Biochemist: The target is the TonB C-terminal domain-containing protein from Marinobacter: METAPTTVSADSKAGAPPSDPIPDATPADVTRISQSPSEQDPYLVRLAVHLAHELERLKIPAIGQLSEKTRMEIELHLMKNGTLTRARVTKSTGIKRIDQAAYRAALAASPYPEPPPDNDNQDRFEVELVFSPKRL

The starting binder is a nanobody: QVQLQESGGGLVQPGGSLRLSCAASGSDDLPDWMGWYRQPPGKQREWVATIFLRGKPHYADSVKGRFAISRDNAKNTVYLQMNDLKPEDTAVYYCNASIDNEESWGQGTQVTVSS

Structure prediction before any mutation:
Amino acid sequence: METAPTTVSADSKAGAPPSDPIPDATPADVTRISQSPSEQDPYLVRLAVHLAHELERLKIPAIGQLSEKTRMEIELHLMKNGTLTRARVTKSTGIKRIDQAAYRAALAASPYPEPPPDNDNQDRFEVELVFSPKRL
Amino acid sequence: QVQLQESGGGLVQPGGSLRLSCAASGSDDLPDWMGWYRQPPGKQREWVATIFLRGKPHYADSVKGRFAISRDNAKNTVYLQMNDLKPEDTAVYYCNASIDNEESWGQGTQVTVSS
Repeated sequence: METAPTTVSADSKAGAPPSDPIPDATPADVTRISQSPSEQDPYLVRLAVHLAHELERLKIPAIGQLSEKTRMEIELHLMKNGTLTRARVTKSTGIKRIDQAAYRAALAASPYPEPPPDNDNQDRFEVELVFSPKRL
Repeated sequence: QVQLQESGGGLVQPGGSLRLSCAASGSDDLPDWMGWYRQPPGKQREWVATIFLRGKPHYADSVKGRFAISRDNAKNTVYLQMNDLKPEDTAVYYCNASIDNEESWGQGTQVTVSS
């Protein structure tokens, strides 16, 4: 029965390839990094997703050790072509290593998606990241 | 923890040149990036130029082709060569830099372009 959620819900495939999810009982946790679910500006969502992918690629141990949902904000200054000219963590996670990793990821992630055309010449963007531990 | 000290400002006639310097001290590490901002009289501070530790310099459109940013890592110093100065370039110029998300600003140096 292919409608059984067993492939993704009840089957015993712990540690299987990503296409075969199994209910996870291992002590190893993976923290997801994402945009804020309350963010309504599509461009800020694109920036957050772009930065989150870079940060997840770095596999920072301190992020994986988080025990509760955590948020941060990063101020990005971008040229019209998406090139970063300045980055700063404006809302700390409370953990210096994570703040520094996010700052490093922001530098490495340049160029970003190009800002939408507008008449205000906006170059400063506040991006919120959400860190969601697997088992909270 | 890095301290920044600007120098090289002054009074200059339109069309003239100045070279600003900003020396960084108080850290063994080089800044990830260093930059210049300016605040014209009665206006908000605006970005002028940035140079990364390993990368090309970037400029605001208003100064591109007239200003050149460079850094000397042995002296931990950033420079702003300002050519073809115009009255609208009159401002307090601020240096800033960041090491591992620790951002610092200088106290500013006055540039006045006037007859």

Where do they meet?

Structural biologist: Numbering each chain sequentially, the target's site spans a strand from Thr85 to Val89, a helix bearing Tyr103, Arg104 and Leu107, and loops containing Met79, Thr83 and Ser110. All structures and binding effects here are computed, not measured.

Biochemist: The first mutant has glutamate in place of binder Asp32 and serine in place of Asn101. Asp32 contacts target Tyr103, Arg104 and Leu107; Asn101 hydrogen-bonds to target Val89's backbone. Is it a better binder?

Structural biologist: No, it's predicted to be far poorer, with no reliable pose. Both polar contacts may depend on side-chain length.

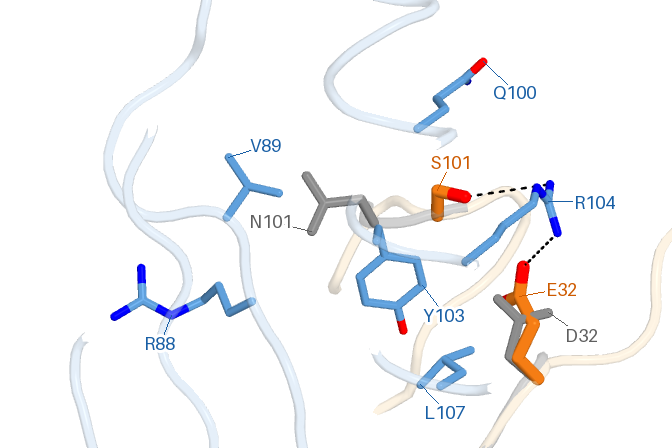
Glu32 and Ser101 (orange) and the old side chains (gray), with target Val89, Tyr103 and Arg104 (blue). Each close-up shows one of several predicted models, with close polar atoms joined by dashes; the text follows the consensus of the predictions, so the two can differ.

Biochemist: Binder Asp100 forms a salt bridge with target Arg104. With glutamate there and phenylalanine in place of the backbone-binding Asn101, does binding go down?

Structural biologist: Yes, predicted binding drops sharply, and placement becomes uncertain. Phenylalanine cannot supply asparagine's side-chain hydrogen bond, which may contribute.

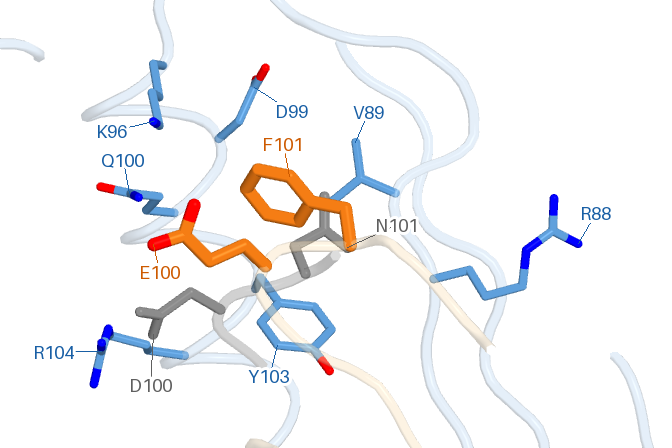
Phe101 and Glu100, with target Val89, Tyr103 and Arg104.

Biochemist: Take proline in place of binder Ser98, which hydrogen-bonds to target Tyr103, and tryptophan in place of the salt-bridging Asp100. Does that hurt?

Structural biologist: Yes, modelled binding suffers badly, leaving no convincing pose. Proline might distort the CDR3 loop, or tryptophan might be too bulky.

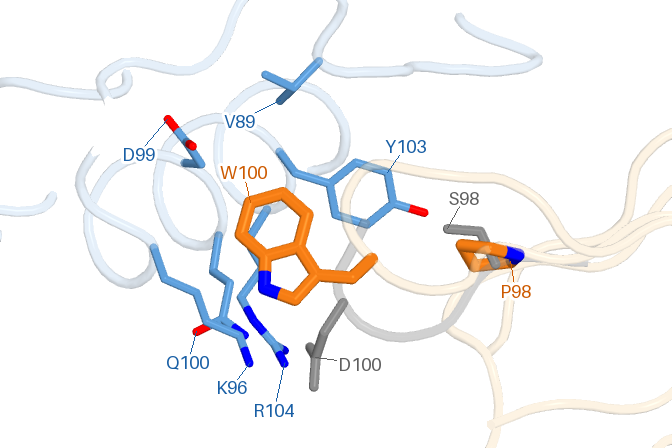
Trp100 and Pro98, with target Tyr103 and Arg104.

Biochemist: Binder Tyr59 grazes target Met79, while Asn101 rests against target Val89 and Tyr103. With tryptophan and aspartate in their respective places, is affinity gained or lost?

Structural biologist: Predicted affinity falls. Trp59 still grazes Met79. Asp101 pairs with target Lys96 but loses Val89 and approaches target Asp99, so repulsion and the missing hydrogen bond may outweigh the new salt bridge.

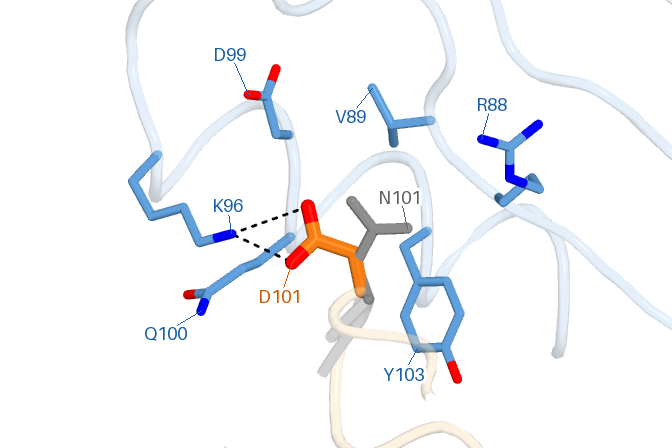
Asp101, with target Val89, Lys96 and Asp99.

Biochemist: Binder Thr50 hydrogen-bonds to target Thr85's backbone, and Phe52 lies against target Leu84 and Thr85. Aspartate in place of Thr50 with valine in place of Phe52 binds about equally: true or false?

Structural biologist: False; it's predicted to bind much worse, without a dependable pose. Adding charge while shrinking a hydrophobic contact probably suits this uncharged patch poorly.

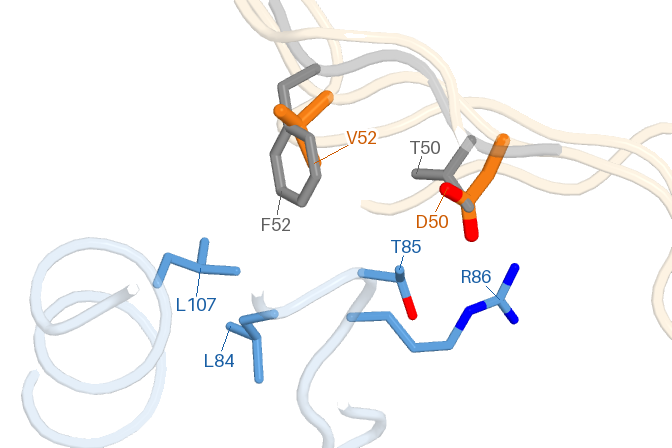
Asp50 and Val52, with target Leu84 and Thr85.

Biochemist: How does affinity change with threonine in place of that same Phe52 and asparagine in place of binder His58, which touches target Met79 and Thr83?

Structural biologist: It's expected to fall steeply, and no clear pose emerges. Losing both rings may remove too much packing surface.

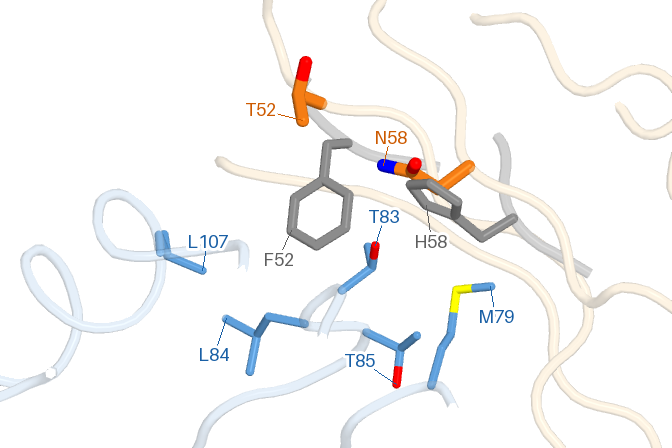
Asn58 and Thr52, with target Met79, Thr83 and Leu84.

Biochemist: Binder Asp32 and Ser98 both hydrogen-bond to target Tyr103. Does serine in place of Asp32, with alanine in place of Ser98, make a better binder?

Structural biologist: No, a far poorer one in the prediction, with no trustworthy placement. Losing Asp32's salt bridge to target Arg104 is one plausible cause.

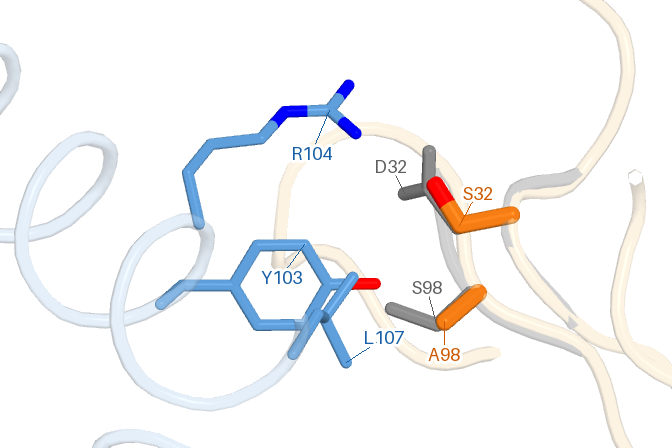
Ser32 and Ala98 laid onto the earlier design's pose, with target Tyr103 and Arg104.

Biochemist: Still on the starting sequence, consider tyrosine in place of Trp33 and phenylalanine in place of the salt-bridging Asp100. Trp33 touches target Arg86 and hydrogen-bonds to Tyr103. Does this hurt?

Structural biologist: No, it's predicted to help, and this becomes the parent sequence. Tyr33 contacts target Arg86 and Leu107 and hydrogen-bonds to Ala87's backbone, while Phe100 lies against target Arg104. Either the backbone bond or the added packing could explain the gain.

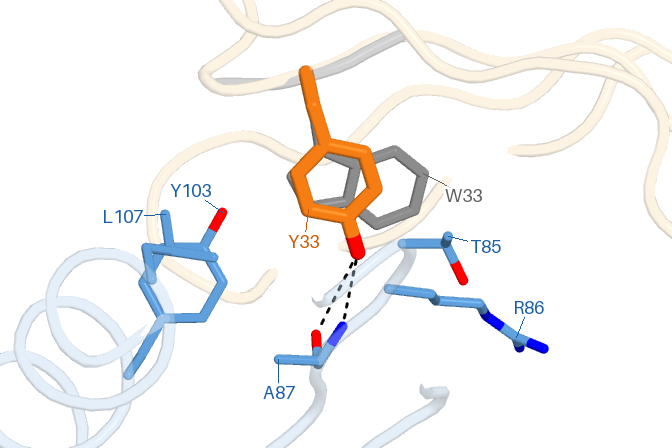
Tyrosine in place of Trp33, the old binder laid onto the new pose, with target Arg86, Ala87 and Leu107.

Biochemist: If I restore tryptophan in place of that Tyr33 and put phenylalanine in place of Asp32, target Arg104's partner, does binding go down?

Structural biologist: Yes, computed binding plunges, and the pose is unresolved. The mutant probably forfeits both the salt bridge and the Ala87 bond.

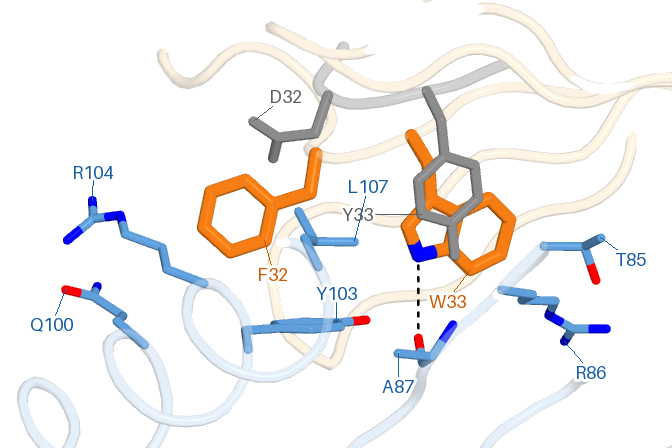
Trp33 and Phe32, with target Ala87, Tyr103 and Arg104.

Biochemist: Next is isoleucine in place of binder Pro57, which lacks a steady contact, and tyrosine in place of His58, beside target Met79 and Thr83. Gain or loss?

Structural biologist: A predicted gain, so both join the parent sequence. Ile57 makes no lasting contact, and Tyr58 touches Thr83. Binder Tyr37, Phe52 and Lys56 now reach target Arg86, Leu107 and Ser110's backbone, respectively, although binder Asp32 and Thr50 lose hydrogen bonds. The benefit may therefore be indirect.

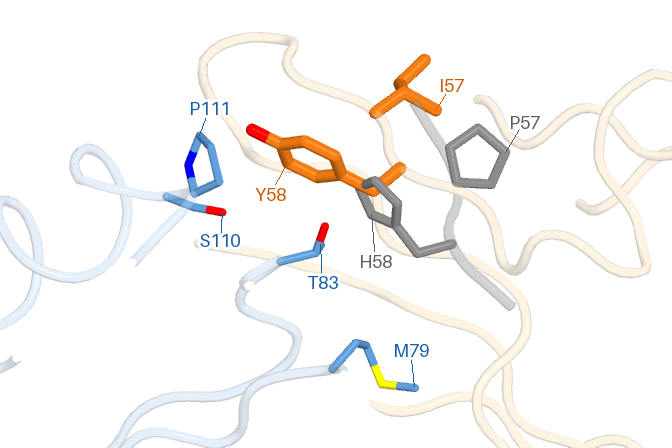
Tyr58 and Ile57, with target Met79, Thr83 and Ser110.

Biochemist: Take leucine in place of binder Tyr33, target Ala87's partner, and aspartate in place of Asn96, which brushes target Arg86. Binding stays about equal: true or false?

Structural biologist: False; it's modelled as far worse. Asp96 forms a salt bridge with Arg86, but Leu33 keeps only target Leu107. The charge pair apparently cannot replace tyrosine's contacts.

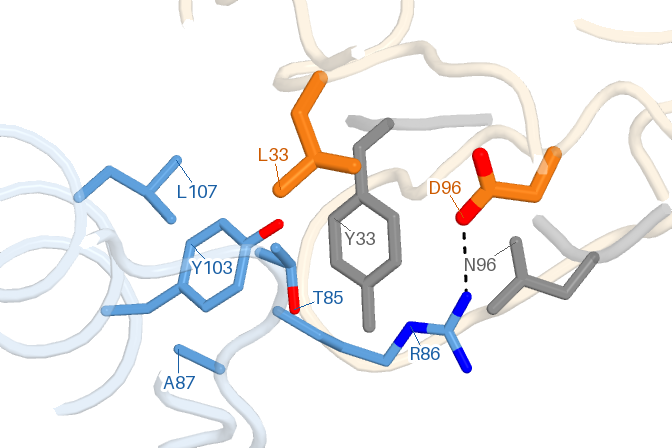
Leu33 and Asp96, with target Arg86, Ala87 and Leu107.

Biochemist: How does affinity change with asparagine in place of that same Tyr33 and threonine in place of binder Lys56, which hydrogen-bonds to target Ser110's backbone?

Structural biologist: It's expected to fall greatly. The pose shifts, Asn33 only skims target Thr85 and Tyr103, and Thr56 has no stable partner. Both replacements may be too short to reach the backbone.

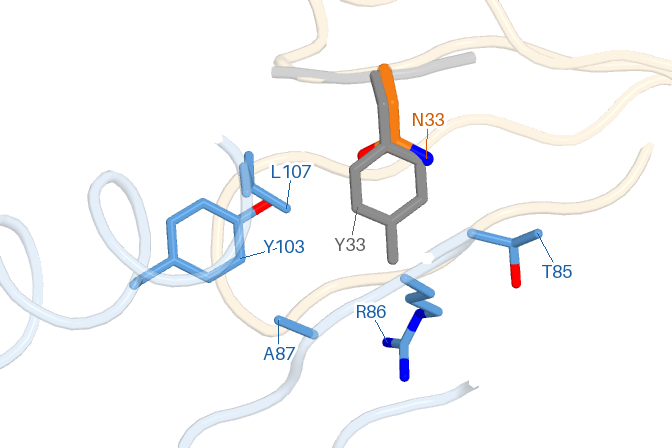
Asn33, with target Thr85, Ala87 and Tyr103.

Biochemist: Is the binder better with phenylalanine in place of the backbone-binding Tyr33 and arginine in place of Tyr58, which touches target Thr83?

Structural biologist: No, it's predicted to be poorer. Both positions keep their packing, but the bond to target Ala87 disappears, and binder Asp32 loses target Leu107. That suggests Tyr33's hydroxyl matters, though arginine may share the blame.

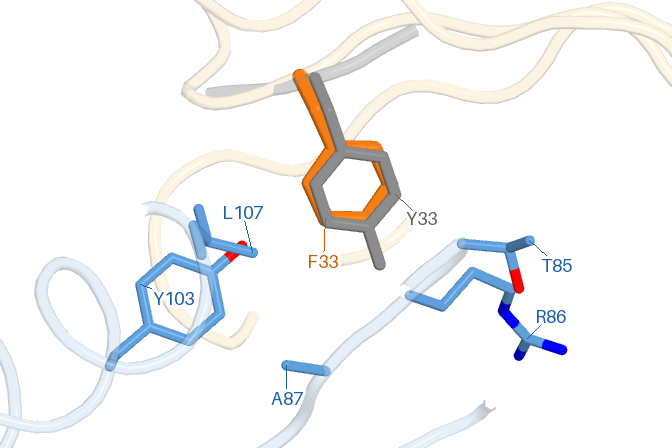
Phe33, with target Arg86, Ala87 and Leu107.

Biochemist: Binder Asp32 still pairs with target Arg104, and Ser98 with target Tyr103. With tyrosine in place of Asp32 and threonine in place of Ser98, does binding go down?

Structural biologist: Yes, predicted binding drops heavily, with no credible pose. Lost charge or added bulk against the helix could be responsible.

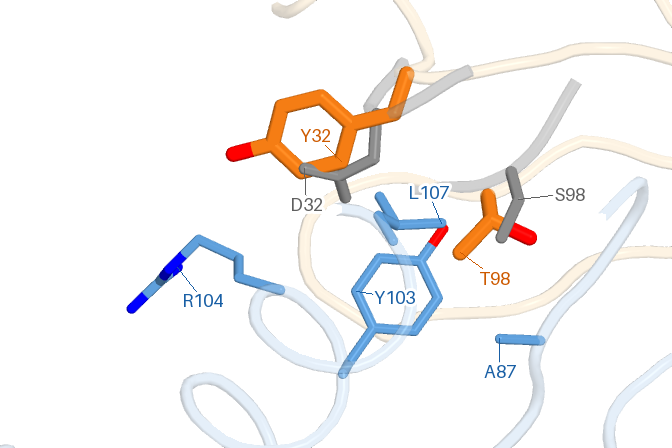
Tyr32 and Thr98, with target Tyr103 and Arg104.

Biochemist: What about alanine in place of binder Ser98, target Tyr103's partner, and aspartate in place of Glu102, which has no consistent contact? Does that hurt?

Structural biologist: No, it's predicted to help, and both are kept. Ala98 only brushes Tyr103 and Asp102 stays unengaged, but binder Phe100 gains packing against target Val89 and bonds to Tyr103 through its own backbone. CDR3 may settle more favorably. Alanine's tolerance here points to Asp32's loss in the earlier Ala98 mutant, although the parent sequence differs.

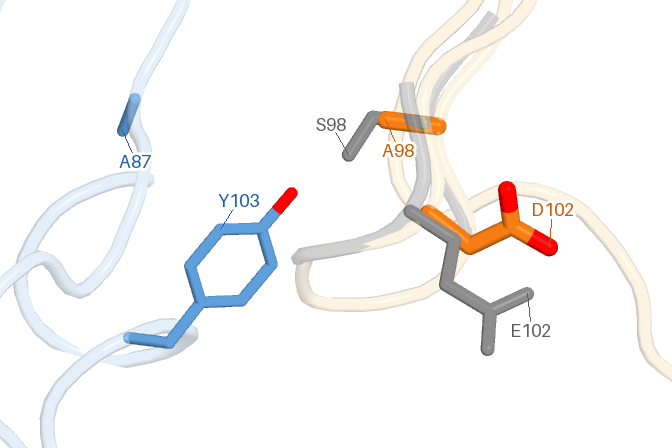
Ala98 and Asp102, with target Ala87 and Tyr103.

Biochemist: Which design is best overall?

Structural biologist: That one, combining Tyr33, Ile57, Tyr58, Ala98, Phe100 and Asp102. Its interface is confidently modelled, and its predicted binding far exceeds the starting design's: QVQLQESGGGLVQPGGSLRLSCAASGSDDLPDYMGWYRQPPGKQREWVATIFLRGKIYYADSVKGRFAISRDNAKNTVYLQMNDLKPEDTAVYYCNAAIFNDESWGQGTQVTVSS

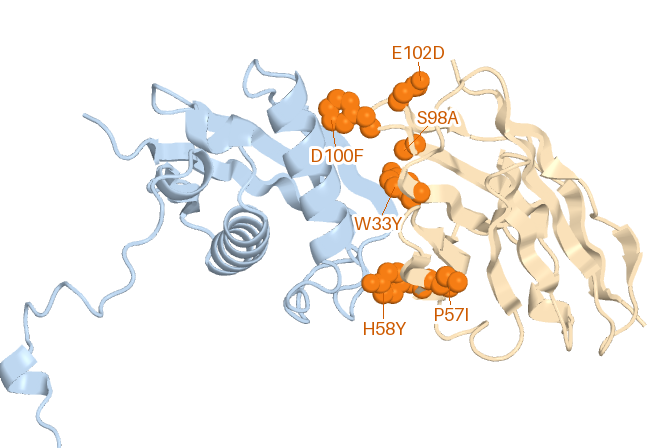
The final complex, target pale blue and binder pale orange, with side chains differing from the start as orange spheres.

Biochemist: So what does this target want?

Structural biologist: The mutations come in pairs, so individual preferences are inferences. Against the target's helix, the predictions favor a short acid at binder position 32 for Arg104, phenylalanine at 100 against Tyr103, and a small residue at 98.

Along the strand, they favor hydrogen bonds to backbone: binder Tyr33 to target Ala87, and Asn101 to target Val89. Binder Glu103 and Trp105 meet target Arg86 with charge and packing. Aromatics at binder positions 47, 52 and 58 cover target Met79, Thr83, Thr85 and Leu107, while the binder's long Lys56 reaches the backbone of target Ala108 and Ser110.

The predictions argue against replacing binder Asp32, Tyr33 or Asn101, shrinking Phe52, or placing an acid beside target Asp99.